Target, a Fido domain-containing protein from bacteria: MKYMTAEQVLFIHARIIDESGGAHGVREVGLLKSAIGRPQATFDKRDLYHDVWHKAAALMESLIGNRPFIDGNKRTSLASAALFLRRNGFRLNSEQQGIESFTLDMALKKISIEDAAAWLKQQAVRSE

Starting binder, a nanobody of 112 residues: EVQLVESGGGLVQAGGSLRLSCVASGITISDDTLAWYRQPPGNERDWVATIEGGSTKYADSVKGRFTVSRDNAKNTLYLQMNSLEPEDTATYYCWDFEEDIWGQGTLVTVSS

Modelled complex:
């Protein structure tokens, strides 16, 4: 399992702000590191998030919920999950219709991590 | 294995020029987003320049002085550094964004 690094997420954020606007900056670096580490979280020495889909959903949920950036937390969460999936053999079209309302539903806590994992699994395809 | 190896650093006088190279092995870099970072002595690693496809971006402190490029046939990333200043003194690293692979770094020292 290849996990995201702080450098990758910071790079994604900077690109998003440059392309679509908003304020640059990290609001709280500890919240960023906590969110990036969430997919590796364990309880009783077992992964809380047991597969690539649950780990991707956990990454998105924690970046959205922790809000480590001044702006662009939702867009960064989605792009980070897409790269996480790609590093693990799957591609997600981040421009796909329905993805905005999926991301918003996560931000409003209208869907669970279980539901988000199922949605990501349905939308992603195995990389060639 | 997959490696990025920087070279071309050294001691140079202010106003001088250096060309850094970053040779990739174990991967093909032609489709990747590549970047140069630098770490001044006793400081954090700072972004310098990025190349993605035909597009390049630069930190404000190096615009007009530094040029990032790549040679896909040689699987090599370059950083041409002109009009060097003492504040450019740092260890320079190349980075592959998609693979999350860093080089070992090459030291550039700019004397006044």
């Amino acid at each position: 399992m290849k996990y995201m690094t702080a450098e990758q997420v910071l790079f994604i954020h900077a690109r998003i702000i440059d392309e679509s606007g908003g304020a640059h900056g990290v609001r709280e670096v500890g919240l960023l590191k906590s969110a990036i580490g969430r997919p590796q979280a364990t309880f009783d020495k077992r992964d809380l998030y047991h597969d690539v889909w649950h780990k991707a959903a956990a990454l998105m949920e924690s970046l959205i919920g922790n809000r480590p950036f001044i702006d662009g937390n939702k867009r960064t969460s989605l792009a980070s999950a897409a790269l996480f999936l790609r590093r693990n053999g799957f591609r997600l079209n981040s421009e796909q219709q329905g993805i905005e309302s999926f991301t918003l539903d996560m931000a409003l806590k209208k869907i669970s991590i279980e539901d988000a994992a199922a949605w990501l699994k349905q939308q992603a395809v195995r990389s060639e | 294995e997959v490696q990025l190896v920087e070279s071309g650093g050294g001691l140079v006088q202010a106003g001088g020029s250096l060309r850094l190279s970053c040779v990739a092995s174990g991967i093909t870099i032609s489709d990747d987003t590549l970047a140069w970072y630098r770490q001044p002595p006793g400081n954090e690693r700072d972004w310098v320049a990025t190349i993605e496809g035909g597009s390049t971006k630069y930190a404000d402190s190096v615009k007009g002085r530094f040029t990032v490029s790549r040679d896909n046939a040689k699987n090599t990333l370059y950083l041409q550094m002109n009009s060097l200043e003492p504040e450019d003194t740092a260890t320079y690293y190349c980075w592959d964004f998609e693979e999350d692979i860093w080089g070992q770094g090459t030291l550039v020292t700019v004397s006044s």

The site is mostly helical. The target's E7, Q8, F11, I12, R15, D18, E19, L83, R86 and R87 make up most of it, with K2 and T5 in loops. Numbering runs sequentially along each chain, without an antibody scheme.

In the starting binder, T33 of CDR1 and T50 of CDR2 rest against the target's F11. Also in CDR2, E52 and K57 form salt bridges with the target's R15 and D18, respectively. CDR3 contributes W95, F97 and D100, and the framework's W102 lies against the target's E7.

All structures and binding outcomes here are computed, and none has been measured. Each mutant is made from the current lead and compared with it, beginning with the starting binder.

## Mutant 1

The edits are F to P at position 97 and D to N at position 100. Predicted affinity drops sharply.

In the lead, F97 lies against the target's Q8, F11, I12 and L83 and makes a backbone hydrogen bond to Q8, while D100 hydrogen-bonds to the target's T5. The mutant cannot be placed reliably. Proline restricts the backbone and lacks an amide hydrogen, which could disturb CDR3, but the edits are not separated.

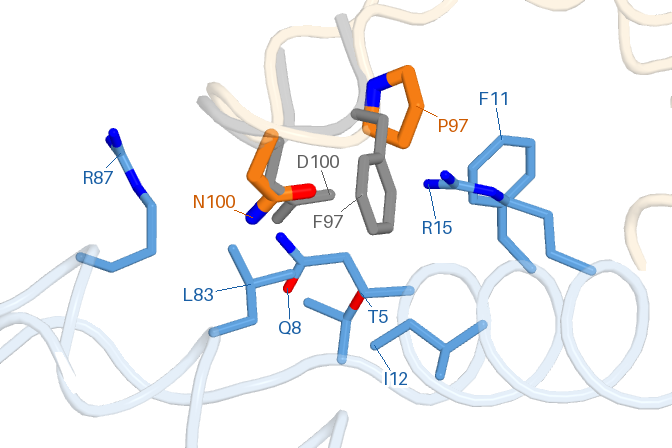
F to P at position 97 and D to N at position 100 near the target's T5, Q8 and F11, with old side chains gray, new ones orange and target residues blue. Here and below, any dashes link polar atoms that lie close in one sampled model; a bond that most other predictions lack is treated as absent in the text.

## Mutant 2

With F to W at position 97 and D to A at position 100, the mutant is predicted to be a much weaker binder than the current lead.

Again no dependable binding geometry emerges. Tryptophan may be too large for the space F97 fills, and alanine cannot keep the side-chain hydrogen bond to the target's T5. Either could contribute.

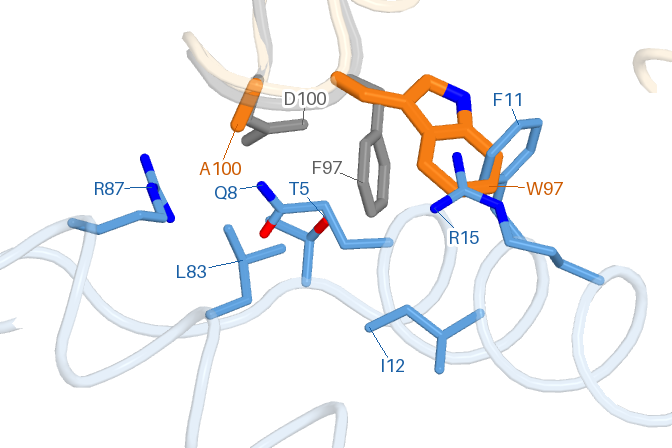
F to W at position 97 and D to A at position 100, overlaid on the lead's pose by the target's T5, Q8 and F11.

## Mutant 3

For the binder carrying K to H at position 57 and W to H at position 95, modelled association is strongly disfavored relative to the current lead.

The lead's W95 spans the target's E7, Q8 and F11. Histidine would cover less of that surface and, being mostly neutral, is a poor substitute for K57 opposite the target's D18. These are inferences, as the mutant's position is uncertain.

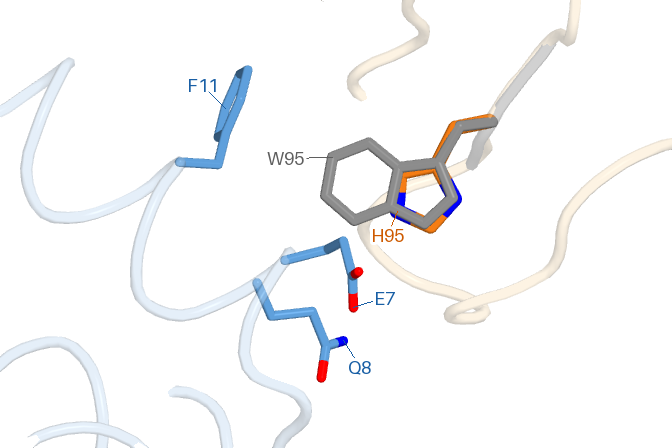
W to H at position 95, overlaid on the lead's pose by the target's E7, Q8 and F11.

## Mutant 4

E to I at position 52, E to D at position 99 and D to N at position 100 together give a predicted looser binder.

I52 still touches the target's R15 but cannot form a salt bridge. N100 stays against the target's Q8 and loses T5. At the interface's edge, D99 grazes the target's R87, whereas E99 also brushed K2. The lost polar contacts may explain the decline, though no edit is isolated.

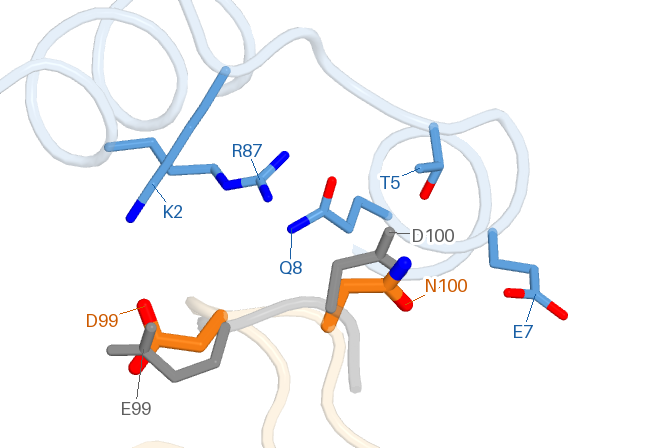
D to N at position 100 and E to D at position 99, near the target's K2, T5, Q8 and R87.

## Mutant 5

The edit is D to Q at position 100. Compared with the current lead, computed binding is far worse.

Aspartate sits against the target's T5 and Q8, while the glutamine mutant finds no convincing fit. Glutamine can still hydrogen-bond, but it is longer and uncharged, and either difference might matter.

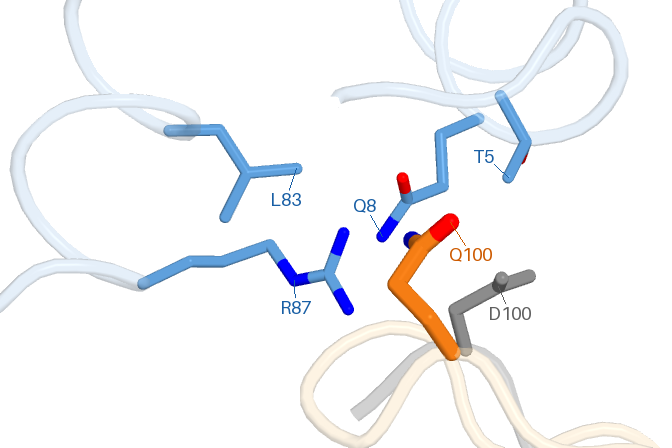
D to Q at position 100, overlaid on the lead's pose by the target's T5 and Q8.

## Mutant 6

This mutant takes F to E at position 97. Toward the target, it is predicted to be much the weaker binder.

No reliable complex is obtained. The lead's F97 sits among the target's greasy F11, I12 and L83, where a carboxylate would probably shed its water with little compensation.

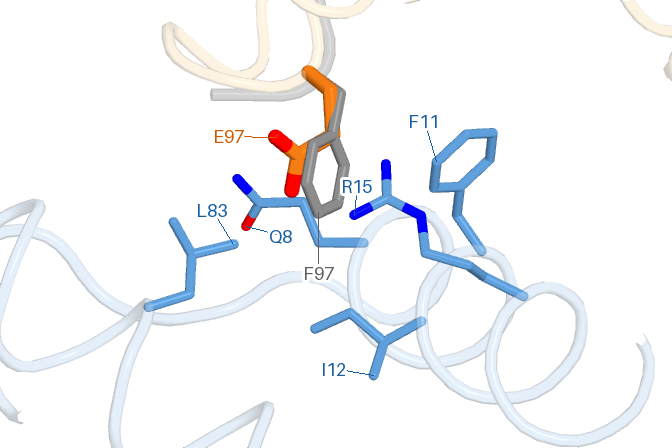
F to E at position 97, overlaid on the lead's pose by the target's F11, I12 and L83.

## Mutant 7

The edits are T to S at position 50, E to T at position 98 and E to D at position 99. Predicted affinity rises.

S50 keeps the contact with the target's F11. E98 only skimmed the target's Q8 and R87, and T98 extends that light contact to L83 and R86. D99 gains a backbone hydrogen bond to R87. CDR3 may be settling closer to this helix, although the credit cannot be divided. All three edits enter the current lead.

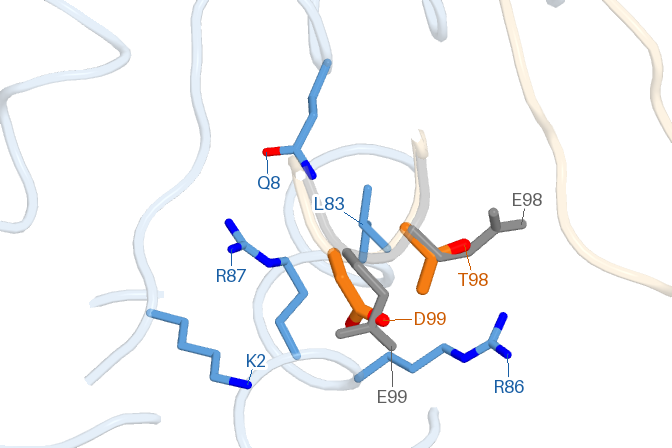
E to T at position 98 and E to D at position 99, near the target's L83, R86 and R87.

## Mutant 8

With F to E at position 97, now on the updated lead, the mutant is a far weaker binder in the prediction.

F97 has the same neighbors as before, and glutamate again leaves the complex unresolved. The repeat supports the inference that this hydrophobic spot disfavors an acidic side chain.

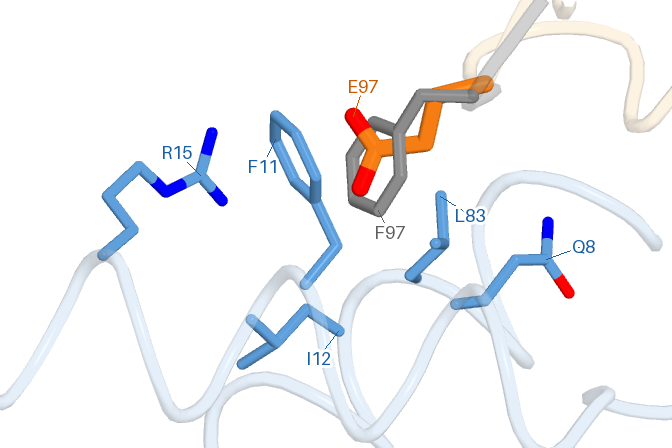
F to E at position 97, overlaid on the lead's pose by the target's Q8, F11 and L83.

## Mutant 9

For the binder carrying T to I at position 33 and S to T at position 50, computed association is disfavored relative to the current lead.

Both positions touch the target's F11 before and after, so the contacts do not explain the result. Both side chains grow, and crowding around the ring is one possibility.

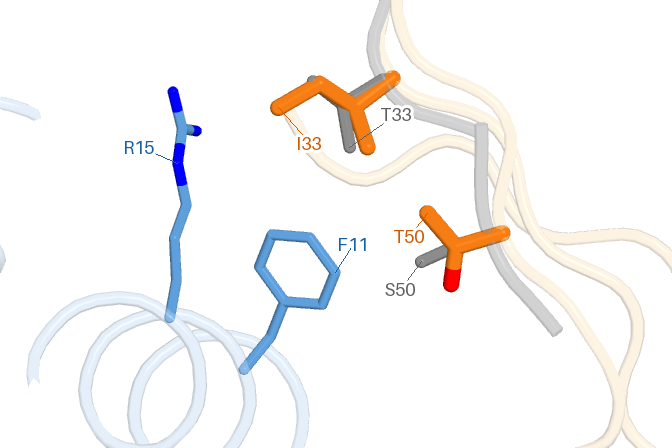
T to I at position 33 and S to T at position 50, beside the target's F11 and R15.

## Mutant 10

E to K at position 52 and T to F at position 98 likely make a tighter binder, according to the prediction.

Where T98 made only glancing contact, F98 lies against the target's L83, R86 and R87 and adds a backbone hydrogen bond to R87. An aromatic ring suits both leucine and the long stems of arginines.

Meanwhile K52 has no stable partner, and the binder's salt bridges from position 52 to R15 and from K57 to D18 both disappear. The new packing plausibly outweighs these losses, though neither edit is tested alone. Both are carried forward.

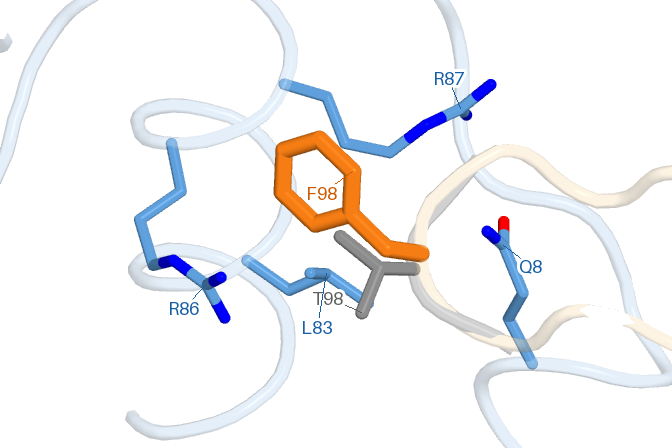
T to F at position 98, with the target's L83, R86 and R87.

## Mutant 11

The edits are K to E at position 57 and F to Y at position 98. Against the current lead, modelled binding is far worse.

E57 gains a salt bridge with the target's R15 but brings its negative charge close to the target's D18. Y98 adds hydrogen bonds to R86 and, through its backbone, to Q8. It keeps the backbone bond to R87 but no longer packs against that residue. Repulsion or lost packing could be responsible, and extra polar contacts do not guarantee a gain.

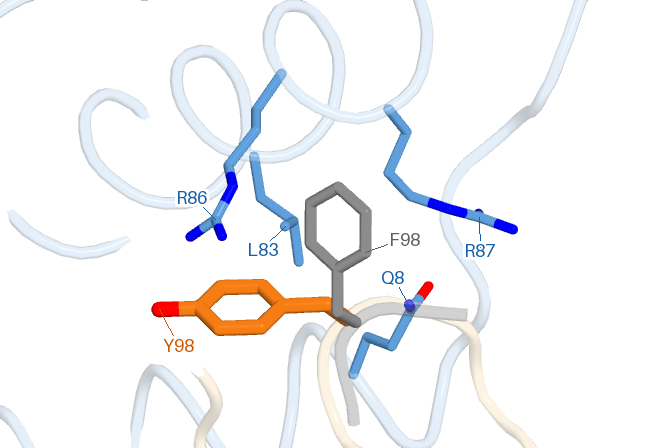
F to Y at position 98, with the target's Q8, L83, R86 and R87.

## Mutant 12

This mutant takes F to L at position 98. It is expected to bind more weakly than the current lead.

L98 retains contact with the target's R86 and the backbone hydrogen bond to R87, but gives up packing against L83 and R87. Since this edit stands alone, it suggests that the ring's breadth matters as well as its hydrophobicity.

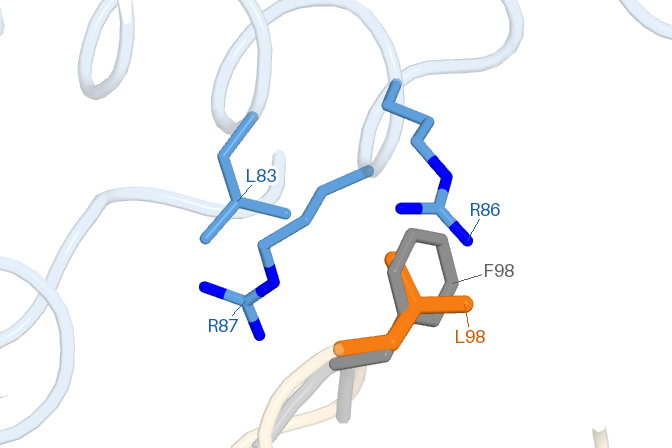
F to L at position 98, with the target's L83, R86 and R87.

## Mutant 13

The edits are S to T at position 50, F to L at position 97 and D to K at position 100. Predicted affinity falls steeply.

The lead's D100 now rests against the target's T5 and Q8, with its charge near the target's E7. Lysine might seem a good partner for that acid, but it is much longer. With three edits and no trustworthy structure, the cause remains open.

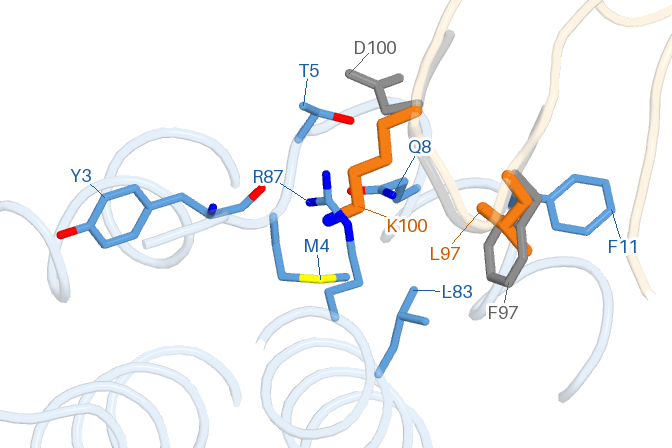
F to L at position 97 and D to K at position 100, overlaid on the lead's pose by the target's T5, Q8 and F11.

## Mutant 14

With D to L at position 100, the mutant is computed to be a much weaker binder than the current lead.

Leucine removes the like charge near the target's E7, yet no credible docking results. A bulky, nonpolar side chain may fit badly beside the polar T5 and Q8.

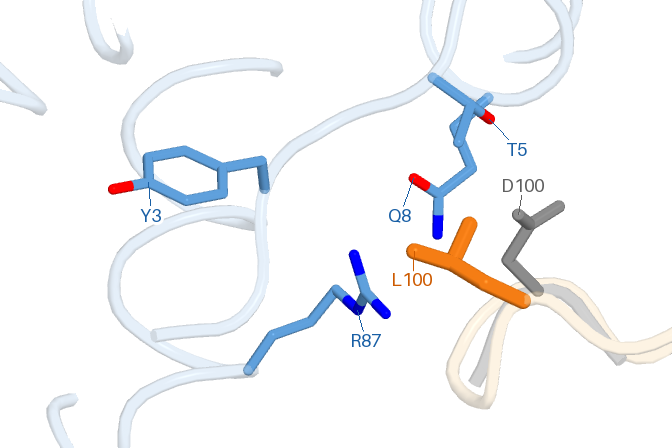
D to L at position 100, overlaid on the lead's pose by the target's T5 and Q8.

## Mutant 15

For the binder carrying D to A at position 100, predicted association is about on par with the current lead.

A100 keeps contact with the target's Q8 and loses T5, so this lead apparently needs neither the charge nor the T5 contact. In hindsight, tryptophan is the likelier problem in mutant 2, although that had a different parent. The lead keeps D100.

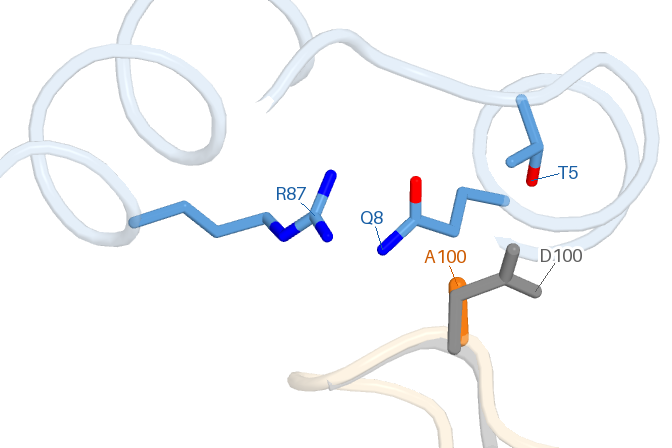
D to A at position 100, near the target's T5, Q8 and R87.

## Mutant 16

D to N at position 100 is expected to make the binder neither appreciably tighter nor looser.

N100 touches the target's T5 and Q8, hydrogen-bonds to T5 and carries no charge to repel E7, yet brings no clear gain. With aspartate, asparagine and alanine tolerated, and glutamine and leucine not, compactness appears to matter most. D100 stays.

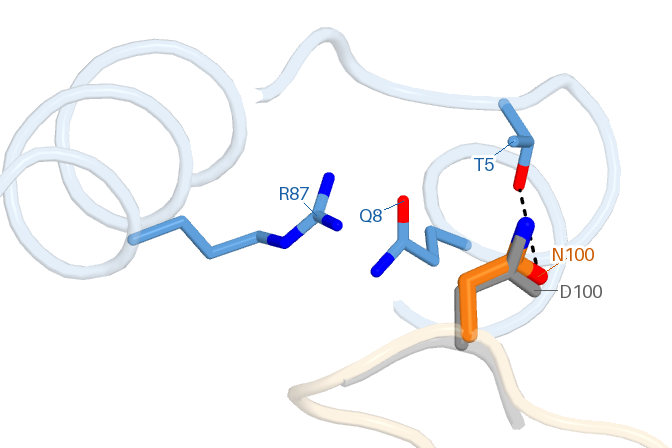
D to N at position 100, near the target's T5, Q8 and R87.

## Mutant 17

The edits are K to R at position 57 and W to Y at position 95. Relative to the current lead, predicted binding is far worse.

The mutant's placement is unreliable. The lead's K57 has no persistent target contact, whereas W95 covers the target's E7, Q8 and F11. Losing the broad indole is therefore the likelier cause, but both mutants at position 95 also change position 57.

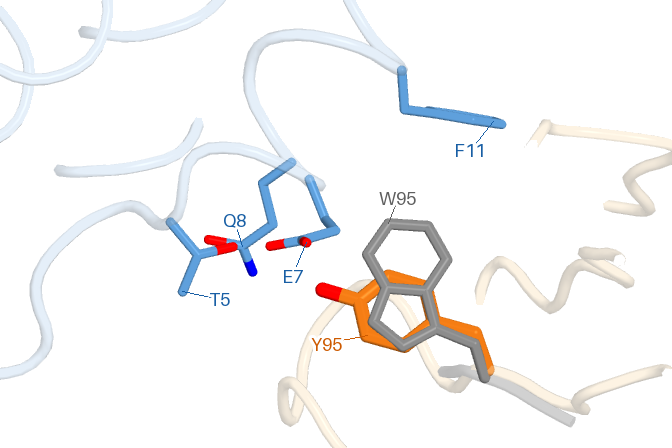
W to Y at position 95, with the target's E7, Q8 and F11.

## Mutant 18

This mutant takes F to H at position 97. In the model, it is by far the weaker binder.

Histidine preserves a flat ring, yet yields no well-defined complex. Its polar nitrogens probably suit the target's F11, I12 and L83 poorly, so aromaticity alone seems insufficient.

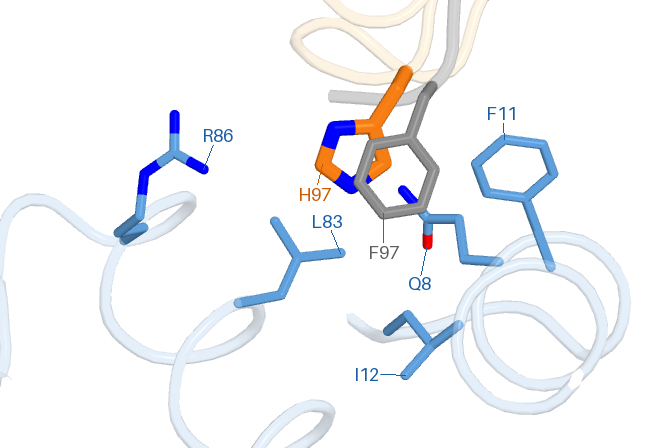
F to H at position 97, overlaid on the lead's pose by the target's F11, I12 and L83.

## Mutant 19

The edit is F to L at position 97. Predicted affinity goes up.

L97 keeps the backbone hydrogen bond to the target's Q8 and the packing against Q8, F11 and L83. It loses I12, but the binder's framework W47 now reaches F11. A smaller, still hydrophobic side chain may let the binder seat more closely.

The edit is carried forward. It also shows that the loss in mutant 13 depends on the edits at positions 50 or 100, alone or in combination with leucine.

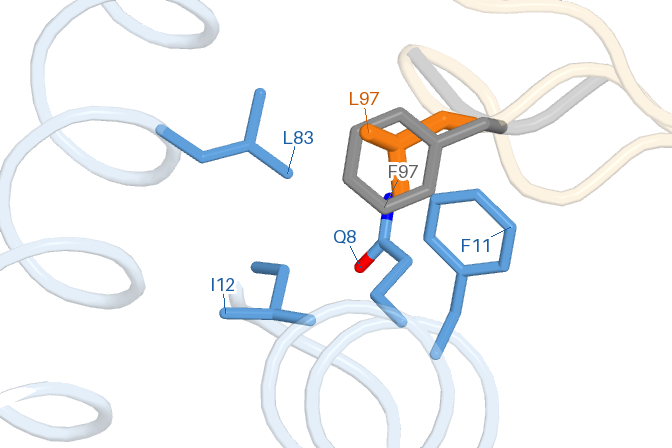
F to L at position 97, with the target's Q8, F11, I12 and L83.

## The resulting design

The best design overall is mutant 19: EVQLVESGGGLVQAGGSLRLSCVASGITISDDTLAWYRQPPGNERDWVASIKGGSTKYADSVKGRFTVSRDNAKNTLYLQMNSLEPEDTATYYCWDLFDDIWGQGTLVTVSS

It differs from the start by T to S at position 50, E to K at position 52, F to L at position 97, E to F at position 98 and E to D at position 99. It is predicted to bind far better than the starting nanobody, with a confidently modelled interface. In that complex, the binder's K57 forms a salt bridge with the target's E19, W47 also touches R15, and D100 hydrogen-bonds to T5.

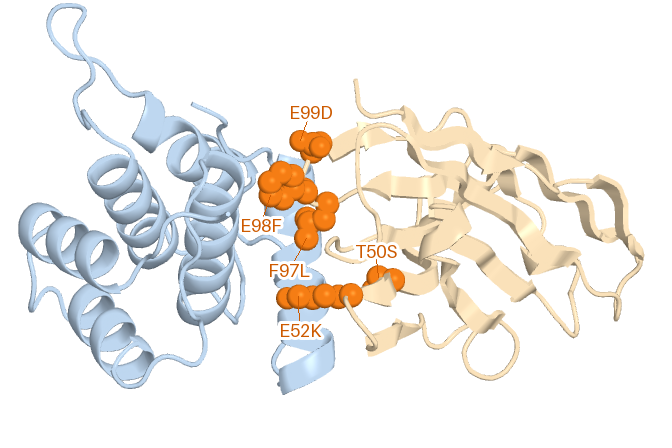
The whole final complex, with the target pale blue, the binder pale orange and the side chains that differ from the start as orange spheres.

## What this target wants

The predictions favor an interface carried by hydrophobic side chains in CDR3. Position 97 does best with leucine against the target's Q8, F11 and L83, with phenylalanine next. Position 98 favors phenylalanine across the target's L83, R86 and R87. Both positions also make backbone hydrogen bonds, 97 to Q8 and 98 to Q8 and R87. W95 is worth keeping over E7, Q8 and F11, though it is never replaced alone.

Around this core, the binder's T33, W47 and S50 surround the target's F11, and W102 meets E7. Position 100 favors a compact residue such as aspartate, asparagine or alanine. The starting salt bridges from CDR2 appear dispensable.

The predictions argue against glutamate or histidine at position 97, leucine at 98, and glutamine or leucine at 100. Less certainly, because these edits come in combinations, they discourage proline or tryptophan at 97, smaller rings at 95, tyrosine at 98, lysine at 100, added bulk at 33 and 50, and an acid at 57 beside the target's D18.